# Nanobody recognition of a halobacterial IclR-type protein

The target, an HTH iclR-type domain-containing protein from Halobacteria (possibly a single domain): MTEQPTHQTAVETDHYAEEAPLTYLFGDSARVKIIGAFISERGRDISVSEVSRLAGVARSTVYNNIDTLERLDVIKHTRDIEGGHSPLYQFNDDSELGELLYRLEGVSLQKLIDEDYLG

The starting nanobody, numbered sequentially rather than by an antibody scheme: QVQLVESGGGSVQAGGSLRLSCAASGSISLRYVVGWFRQAPGKEREGVAALFIQPGVTYYADSVKGRFTVSLDNAKNTVYLQMNSLKPEDTALYYCAAKRYSYKGVLLPEEYGYWGQGTQVTVSA

Here is the predicted structure of the unmutated complex.
């Protein structure tokens, strides 16, 4: 019996992370998929567990990436729940890197749609 | 479970405007694509427009580009289709639909899993 990820991966993988536009530019590394998950939930506070589910990566992988993304102002810590034990993060589209990543995802997505239509 | 309800249909003269609404009940993820479709009598259902809620990208069928605009009111969980410069050939039953995020087949009805009941738009000459 494997360790039971009772609340995330045992059910289904979120297809957004696997088809996120930025993965077509940079490959589907965990970090790229995590960035895509934050963009897809732009404007919402999300937990490490939610990022793990959305990005299709283990929670430990999310933890390994959070510090760097926060230091680069791609994401921001917004608040804590459960008495300060459970941090929430949000995509930081107020930063220059955040703005550029959001625009890049939009332009990349438009290109993918156009190429799919033309064949 | 997502339920979609269209409203705003009606009759207008050619050159007129209408705004359709697609209200979503239940939990609609920002990771959904919302599409507008239409079906005229005797014709197959066709895609009109699509909106990727994030990152806010829209896509339009050639027949409606420049005349129709899709937008989102996030607070009301409602997607709008603003239809301007309407023509008699725009007469159809209009549906909103939703699918999980993918850039593939954004105007193909078979890619969409959630559908509204439709609202009638009639444009007289």
């Amino acid at each position: 019996m494997t360790e039971q990820p009772t609340h995330q991966t045992a059910v289904e993988t979120d297809h957004y992370a696997e088809e996120a536009p930025l993965t077509y530019l940079f490959g589907d590394s965990a970090r790229v998929k995590i960035i895509g998950a934050f963009i897809s939930e732009r404007g919402r506070d999300i937990s490490v567990s939610e990022v793990s589910r959305l990005a299709g990566v283990a929670r430990s992988t999310v933890y390994n990436n959070i510090d760097t993304l926060e230091r680069l102002d791609v994401i921001k810590h917004t608040r804590d729940i459960e008495g300060g034990h459970s941090p929430l993060y949000q995509f930081n589209d107020d930063s220059e890197l955040g703005e550029l990543l959001y625009r890049l995802e939009g332009v990349s997505l438009q290109k993918l749609i156009d190429e799919d239509y033309l064949g | 479970q997502v339920q979609l309800v269209e409203s705003g249909g009606g009759s207008v003269q050619a050159g007129g405007s209408l705004r359709l609404s697609c209200a979503a009940s239940g939990s609609i993820s920002l990771r959904y694509v919302v599409g507008w479709f239409r079906q005229a009598p005797g014709k197959e259902r066709e895609g009109v427009a699509a909106l990727f809620i994030q990152p806010g990208v829209t896509y339009y069928a050639d027949s409606v580009k420049g005349r129709f605009t899709v937008s989102l009111d996030n607070a009301k969980n409602t997607v709008y289709l603003q239809m301007n410069s309407l023509k008699p050939e725009d007469t159809a039953l209009y549906y909103c639909a939703a699918k999980r995020y993918s850039y593939k087949g954004v105007l193909l009805p078979e890619e969409y899993g959630y559908w509204g009941q439709g609202t009638q738009v009639t444009v007289s000459a």

The binder's CDR1 loop lay against target Asp14, Ser40, Glu41 and Arg44. CDR2 followed a helical face from target Tyr102 to Tyr117, while CDR3 reached between that face and target Tyr16, Glu19 and Tyr24. All structures and binding outcomes here were computed, and none was measured.

## Mutant 1

With p.Pro55Lys/p.Tyr103Phe, predicted affinity fell sharply from the start. In CDR2, Lys55 formed a salt bridge with target Glu105 but gave up proline's packing on target Leu109. In CDR3, Phe103 exchanged target Asp116 for Glu19. The pose shifted, and neither edit could be blamed alone.

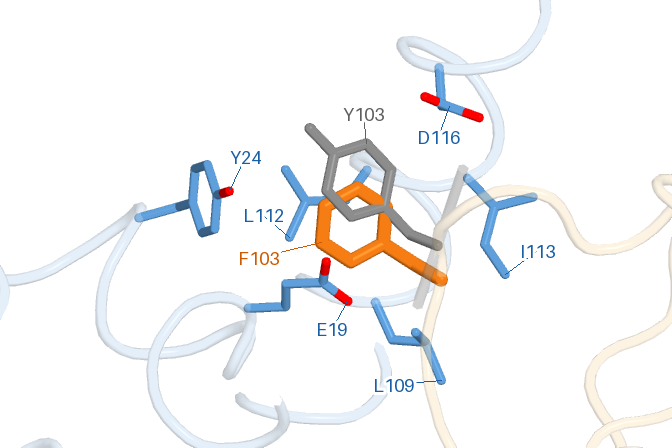
The p.Tyr103Phe edit near target Glu19, Tyr24 and Leu112, with the old side chain gray, the new one orange and target residues blue. Each close-up shows one of several predicted models, with close polar atoms joined by dashes; the text goes by what most predictions agree on, which may be fewer bonds.

## Mutant 2

The pair p.Val57Ser/p.Tyr103Trp was predicted to be very harmful. Serine in CDR2 kept little of valine's contact with target Gly106 and Leu109. Trp103 hydrogen-bonded to the target's Glu19 backbone, but binder Pro55 lost target Glu105 and Gly106. Thinner coverage of the helix may have outweighed the new bond.

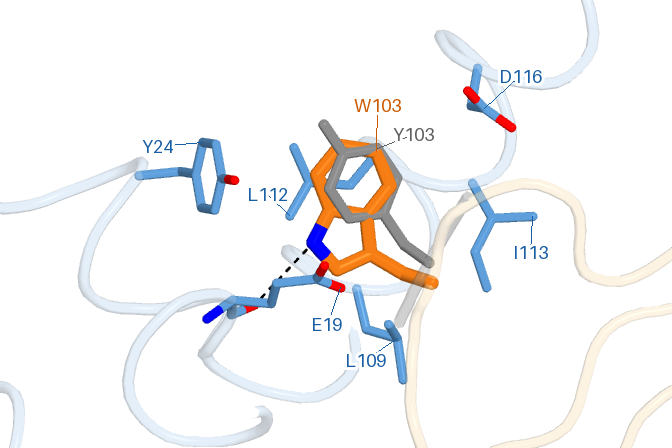
The p.Tyr103Trp edit among target Glu19, Tyr24, Leu109 and Leu112.

## Mutant 3

The combination p.Ser29Tyr/p.Thr58Ser/p.Tyr101Ile was predicted to be harmless but no help, so the start remained the running best. Position 29 in CDR1 made no stable contact, and position 58 in CDR2 only grazed target Gln110. In CDR3, Ile101 kept target Tyr16 but released Pro21 and Leu109, apparently at little net cost.

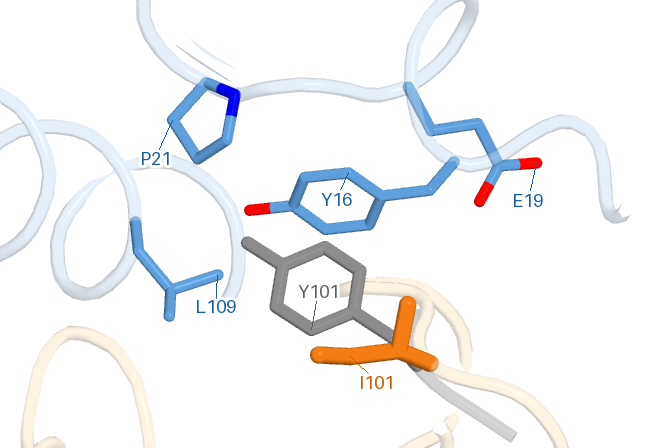
The p.Tyr101Ile edit beside target Tyr16, Pro21 and Leu109.

## Mutant 4

With p.Tyr103Phe alone, predicted affinity rose, giving a new running best. Stripped of its hydroxyl, the ring kept target Tyr24 and Leu112, left Ile113 and Asp116, and settled against Glu19, to which the binder backbone now hydrogen-bonded. A wholly nonpolar side chain may have suited this partly hydrophobic niche. The result also implicated Lys55 in mutant 1's decline.

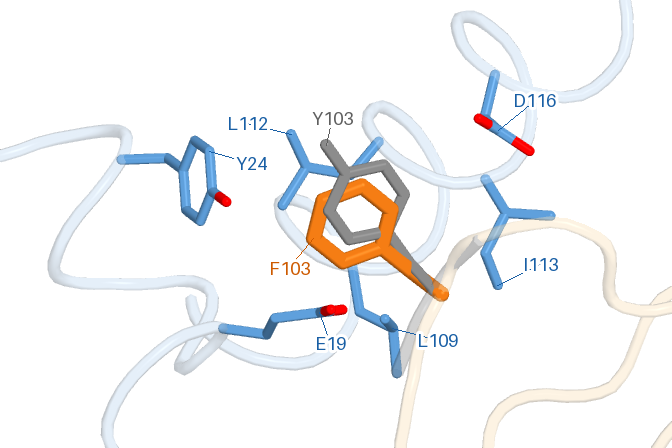
The p.Tyr103Phe edit with target Glu19, Tyr24, Leu112 and Asp116.

## Mutant 5

Predicted affinity fell steeply with p.Leu30Tyr/p.Gln54Leu. In CDR1, Tyr30 hydrogen-bonded to target Glu41 but lost leucine's contact with target Arg44. In CDR2, glutamine had hydrogen-bonded to target Tyr102 and the Arg42 backbone. Leucine's side chain could make neither bond and hardly reached those residues, a plausible source of the loss.

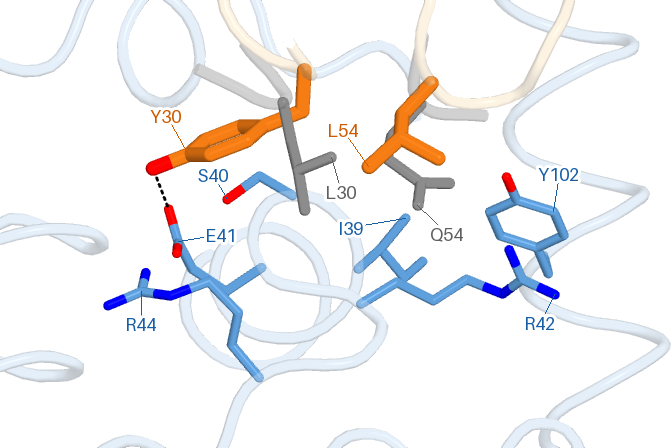
The p.Leu30Tyr/p.Gln54Leu edits near target Ser40, Glu41, Arg42 and Tyr102.

## Mutant 6

The set p.Tyr59Arg/p.Arg100Asn/p.Ser102Ala was predicted to be strongly harmful. In CDR2, Arg59 kept target Ile113 but lost Tyr117. In CDR3, Asn100 found target Val11, while Ala102 lacked the hydroxyl that had bonded to target Glu19. The pose moved, and binder Pro55 lost its backbone hydrogen bond to target Tyr102. New contacts with target Gln110 evidently did not compensate.

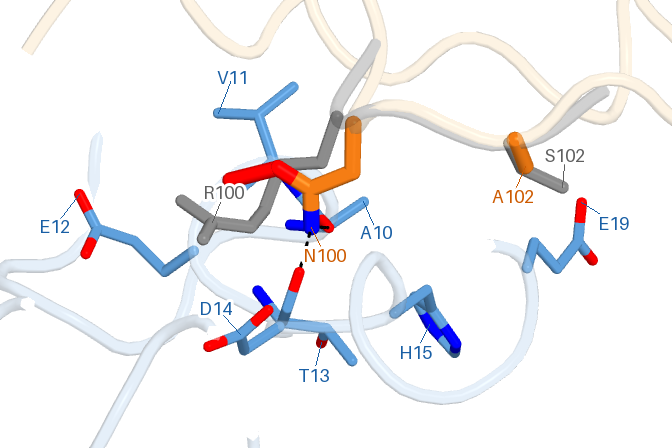
The p.Arg100Asn/p.Ser102Ala edits near target Val11, Asp14 and Glu19, with the old binder laid onto the new pose.

## Mutant 7

The pair p.Leu30Gly/p.Phe52Tyr was predicted to be helpful and became the running best. Gly30 gave up packing on target Glu41 and Arg44 for a backbone-to-backbone hydrogen bond with target Ser40, perhaps because glycine let CDR1 approach more closely. In CDR2, Tyr52 covered target Leu109 and Ile113 as phenylalanine had. The edits' separate contributions remained unknown.

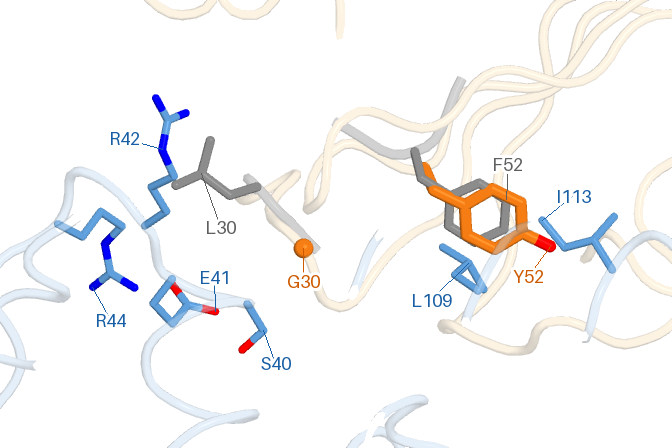
The p.Leu30Gly/p.Phe52Tyr edits with target Ser40, Glu41, Leu109 and Ile113.

## Mutant 8

With p.Tyr52Trp/p.Tyr59Asn/p.Ser102Lys, predicted affinity fell a long way. Trp52 still covered target Leu109 and Ile113, but Asn59 retained almost none of tyrosine's packing on target Ile113 and Tyr117. Despite its complementary charge, Lys102 only brushed target Glu19, to which serine had hydrogen-bonded. The pose also shifted.

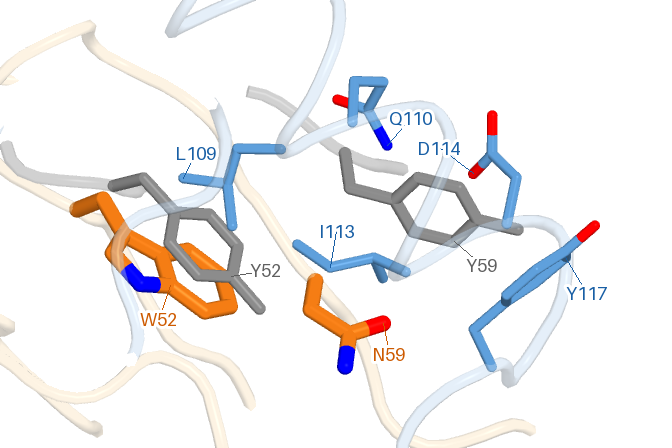
The p.Tyr52Trp/p.Tyr59Asn edits along target Leu109, Ile113 and Tyr117.

## Mutant 9

The edits p.Tyr59Leu/p.Phe103Leu/p.Leu107Ile were together predicted to be harmful. Leu59 held target Ile113 but not Tyr117, which Ile107 in CDR3 scarcely reached. Leu103 kept target Tyr24 and Leu112 but lost Ile113 and Asp116. Hydrogen bonds from binder Ser102 and the position 103 backbone to target Glu19 both disappeared, suggesting a less securely seated loop.

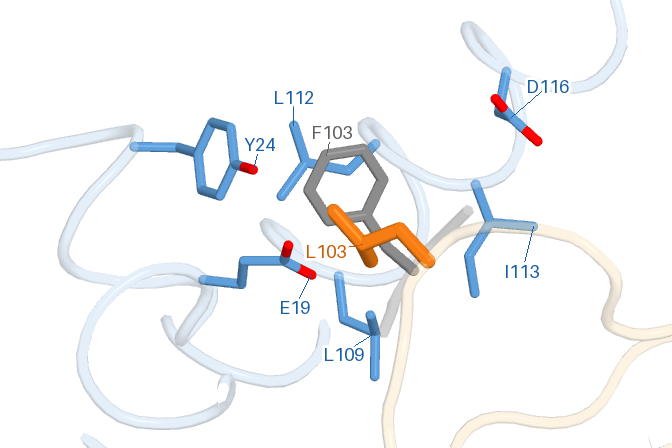
The p.Phe103Leu edit among target Glu19, Tyr24, Leu112 and Ile113.

## Mutant 10

Predicted affinity held steady with p.Leu107Tyr, which was not kept. Tyrosine packed on target Tyr117, whereas leucine had no lasting partner, and binder Tyr59 gained a hydrogen bond to target Asp114. Loss of the salt bridge between binder Arg100 and target Asp14 may have offset these gains.

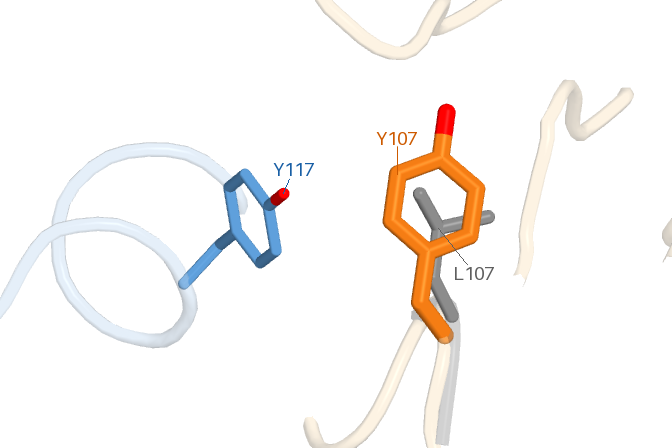
The p.Leu107Tyr edit beside target Tyr117.

## Mutant 11

The pair p.Arg31His/p.Gly105Ile was predicted to be severely harmful. In CDR1, Arg31 had formed salt bridges with target Asp14 and Glu41, despite lying near target Arg53. Histidine, shorter and mostly neutral, kept target Glu41 and Leu54 but neither bridge. In CDR3, Ile105 lost glycine's backbone hydrogen bond to target Asp116. Either loss could have mattered.

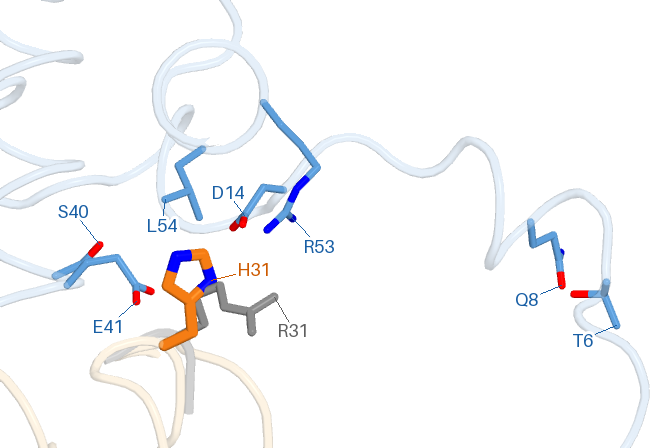
The p.Arg31His edit near target Asp14, Glu41, Arg53 and Leu54.

## Mutant 12

The CDR1 edit p.Tyr32Ala was predicted to be harmless, and the running best stood. Neither side chain had a steady hold on the target, which probably explained the tolerance, although binder Gly30 and Arg100 lost their bonds to target Ser40 and Asp14, respectively.

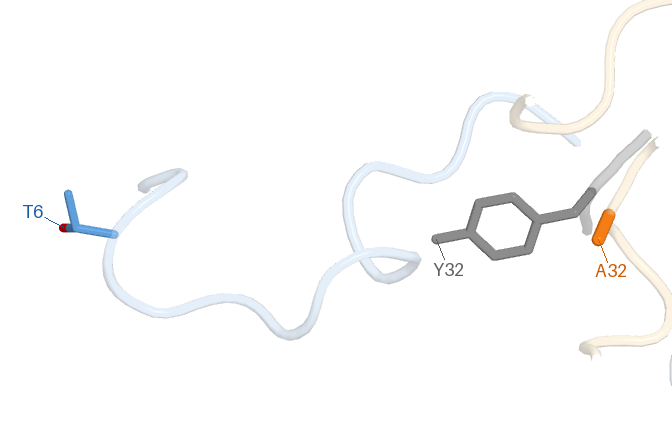
The p.Tyr32Ala edit, shown with target Thr6.

## Mutant 13

Predicted affinity fell with p.Gly30Tyr/p.Lys104Arg. Tyr30 packed on target Ser40, Glu41 and Arg44 at the expense of glycine's backbone bond. In CDR3, Arg104 left target Asp116 to form a salt bridge with Glu19 and a hydrogen bond with Tyr24. Binder Arg31 and Arg100 both lost contacts with target Asp14, possibly cancelling these local gains.

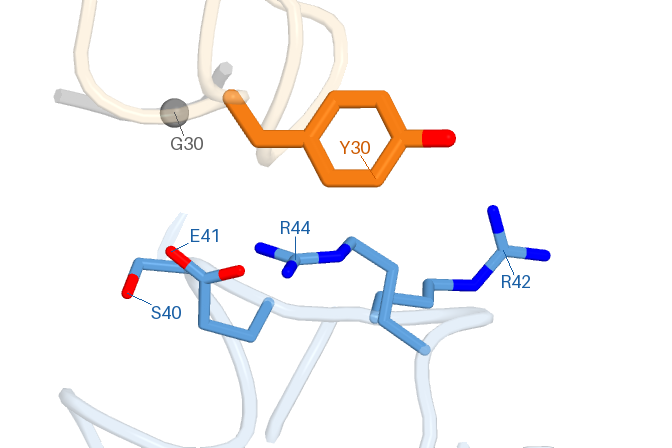
The p.Gly30Tyr edit against target Ser40, Glu41 and Arg44.

## Mutant 14

With p.Tyr32Arg/p.Phe103Gln, predicted affinity fell markedly. Arg32 gained a salt bridge with target Glu12. Gln103 hydrogen-bonded to target Tyr24 but packed only on Leu112, and positions 102 and 103 lost their bonds to target Glu19 as the pose shifted. A polar amide was probably a poor replacement for the nonpolar ring.

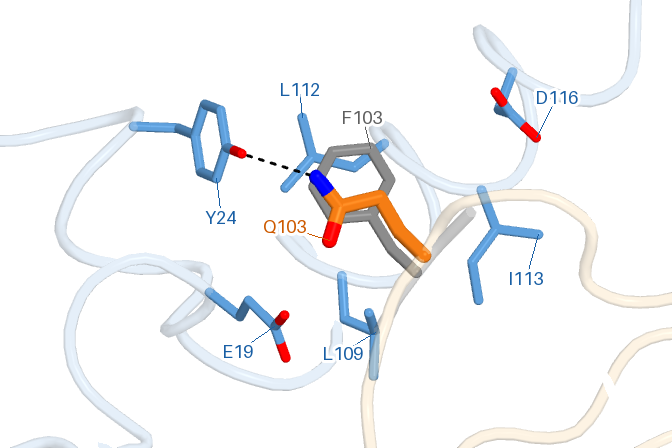
The p.Phe103Gln edit near target Glu19, Tyr24 and Leu112.

## Mutant 15

The single edit p.Leu107Lys was predicted to be harmful. Lysine reached target Tyr117, but binder Val106 lost target Ile113 and binder Arg31 stopped packing on target Asp14. The contacts did not clearly explain why lysine fared worse than tyrosine here.

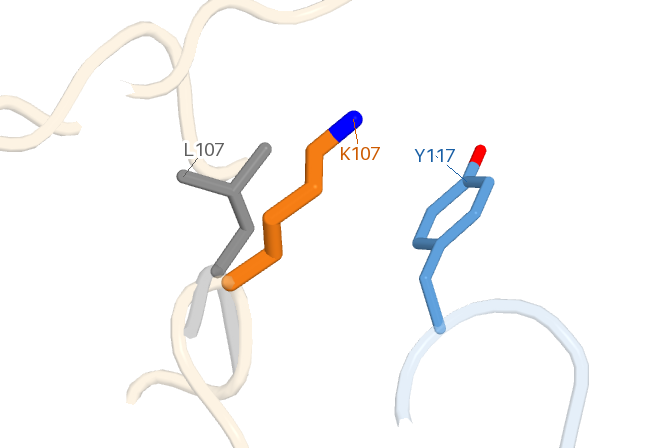
The p.Leu107Lys edit beside target Tyr117.

## Mutant 16

Predicted affinity rose with p.Ser29His/p.Phe103Ile/p.Gly113Val, which became the running best. His29 lost serine's hydrogen bond to target Glu41. Ile103 preserved the backbone bond to target Glu19 and packed on Glu19, Tyr24, Leu112 and Leu118, while Val113 in CDR3 reached target Glu12. In a shifted pose, binder Arg31 hydrogen-bonded to the target's Leu54 backbone, and the binder's Thr58 backbone to target Gln110, though Gly30 lost its bond to target Ser40. No single edit could be credited.

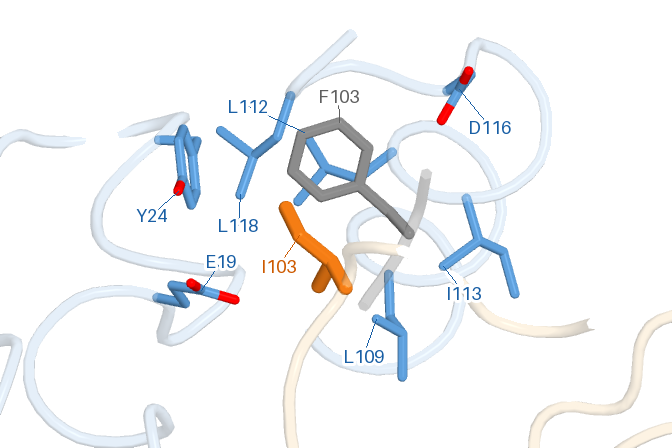
The p.Phe103Ile edit among target Glu19, Tyr24, Leu112 and Leu118.

## Mutant 17

The set p.Gly30Tyr/p.Arg31Gly/p.Tyr52Phe was predicted to be very harmful. Tyr30 merely grazed target Arg42, and Phe52 kept target Leu109 but not Ile113. Removing the Arg31 side chain erased its salt bridge with target Asp14, its hydrogen bonds to Ser40 and Leu54, and its packing on Tyr16. The pose moved, and this lost network was the likeliest, though unisolated, cause.

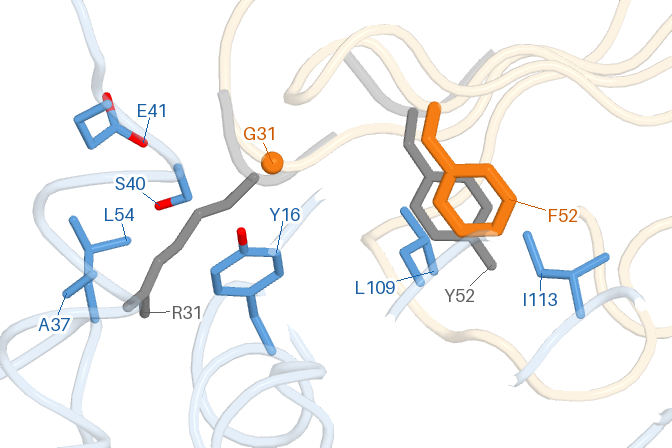
The p.Arg31Gly/p.Tyr52Phe edits with target Tyr16, Ser40, Leu54, Leu109 and Ile113.

## What the target wants

Mutant 16 was the best overall, with a confidently modelled interface and predicted affinity far above the start. It carried p.Ser29His/p.Leu30Gly/p.Phe52Tyr/p.Tyr103Ile/p.Gly113Val.

Its sequence: QVQLVESGGGSVQAGGSLRLSCAASGSIHGRYVVGWFRQAPGKEREGVAALYIQPGVTYYADSVKGRFTVSLDNAKNTVYLQMNSLKPEDTALYYCAAKRYSIKGVLLPEEYVYWGQGTQVTVSA

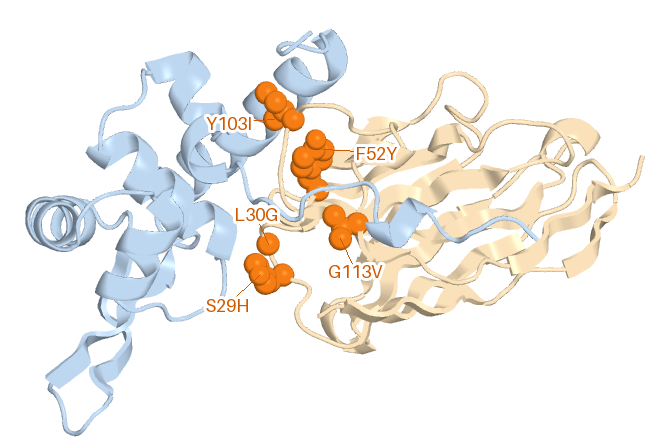
The final complex, with the target pale blue, the binder pale orange and side chains that differ from the start as orange spheres.

Although most edits were tested in groups, the predictions favored a consistent pattern. In CDR1, they favored arginine at 31, pairing with target Asp14 and reaching Ser40 and Leu54, with glycine beside it at 30. In CDR2, they favored Tyr52, Pro55, Val57 and Tyr59 covering the helical face around target Leu109 and Ile113, with polar Gln54 bonding to target Tyr102. In CDR3, they favored Arg100 near target Asp14, a small hydrogen-bonding serine at 102, and nonpolar phenylalanine or isoleucine at 103, packed on target Tyr24 and Leu112 with its backbone bonded to Glu19.

The predictions disfavored lysine at 55 or 107, and combinations that removed Arg31, Gln54 or Ser102, or placed tyrosine at 30 or tryptophan, leucine or glutamine at 103. A new salt bridge or extra peripheral packing gave no predicted benefit when established contacts were lost in exchange.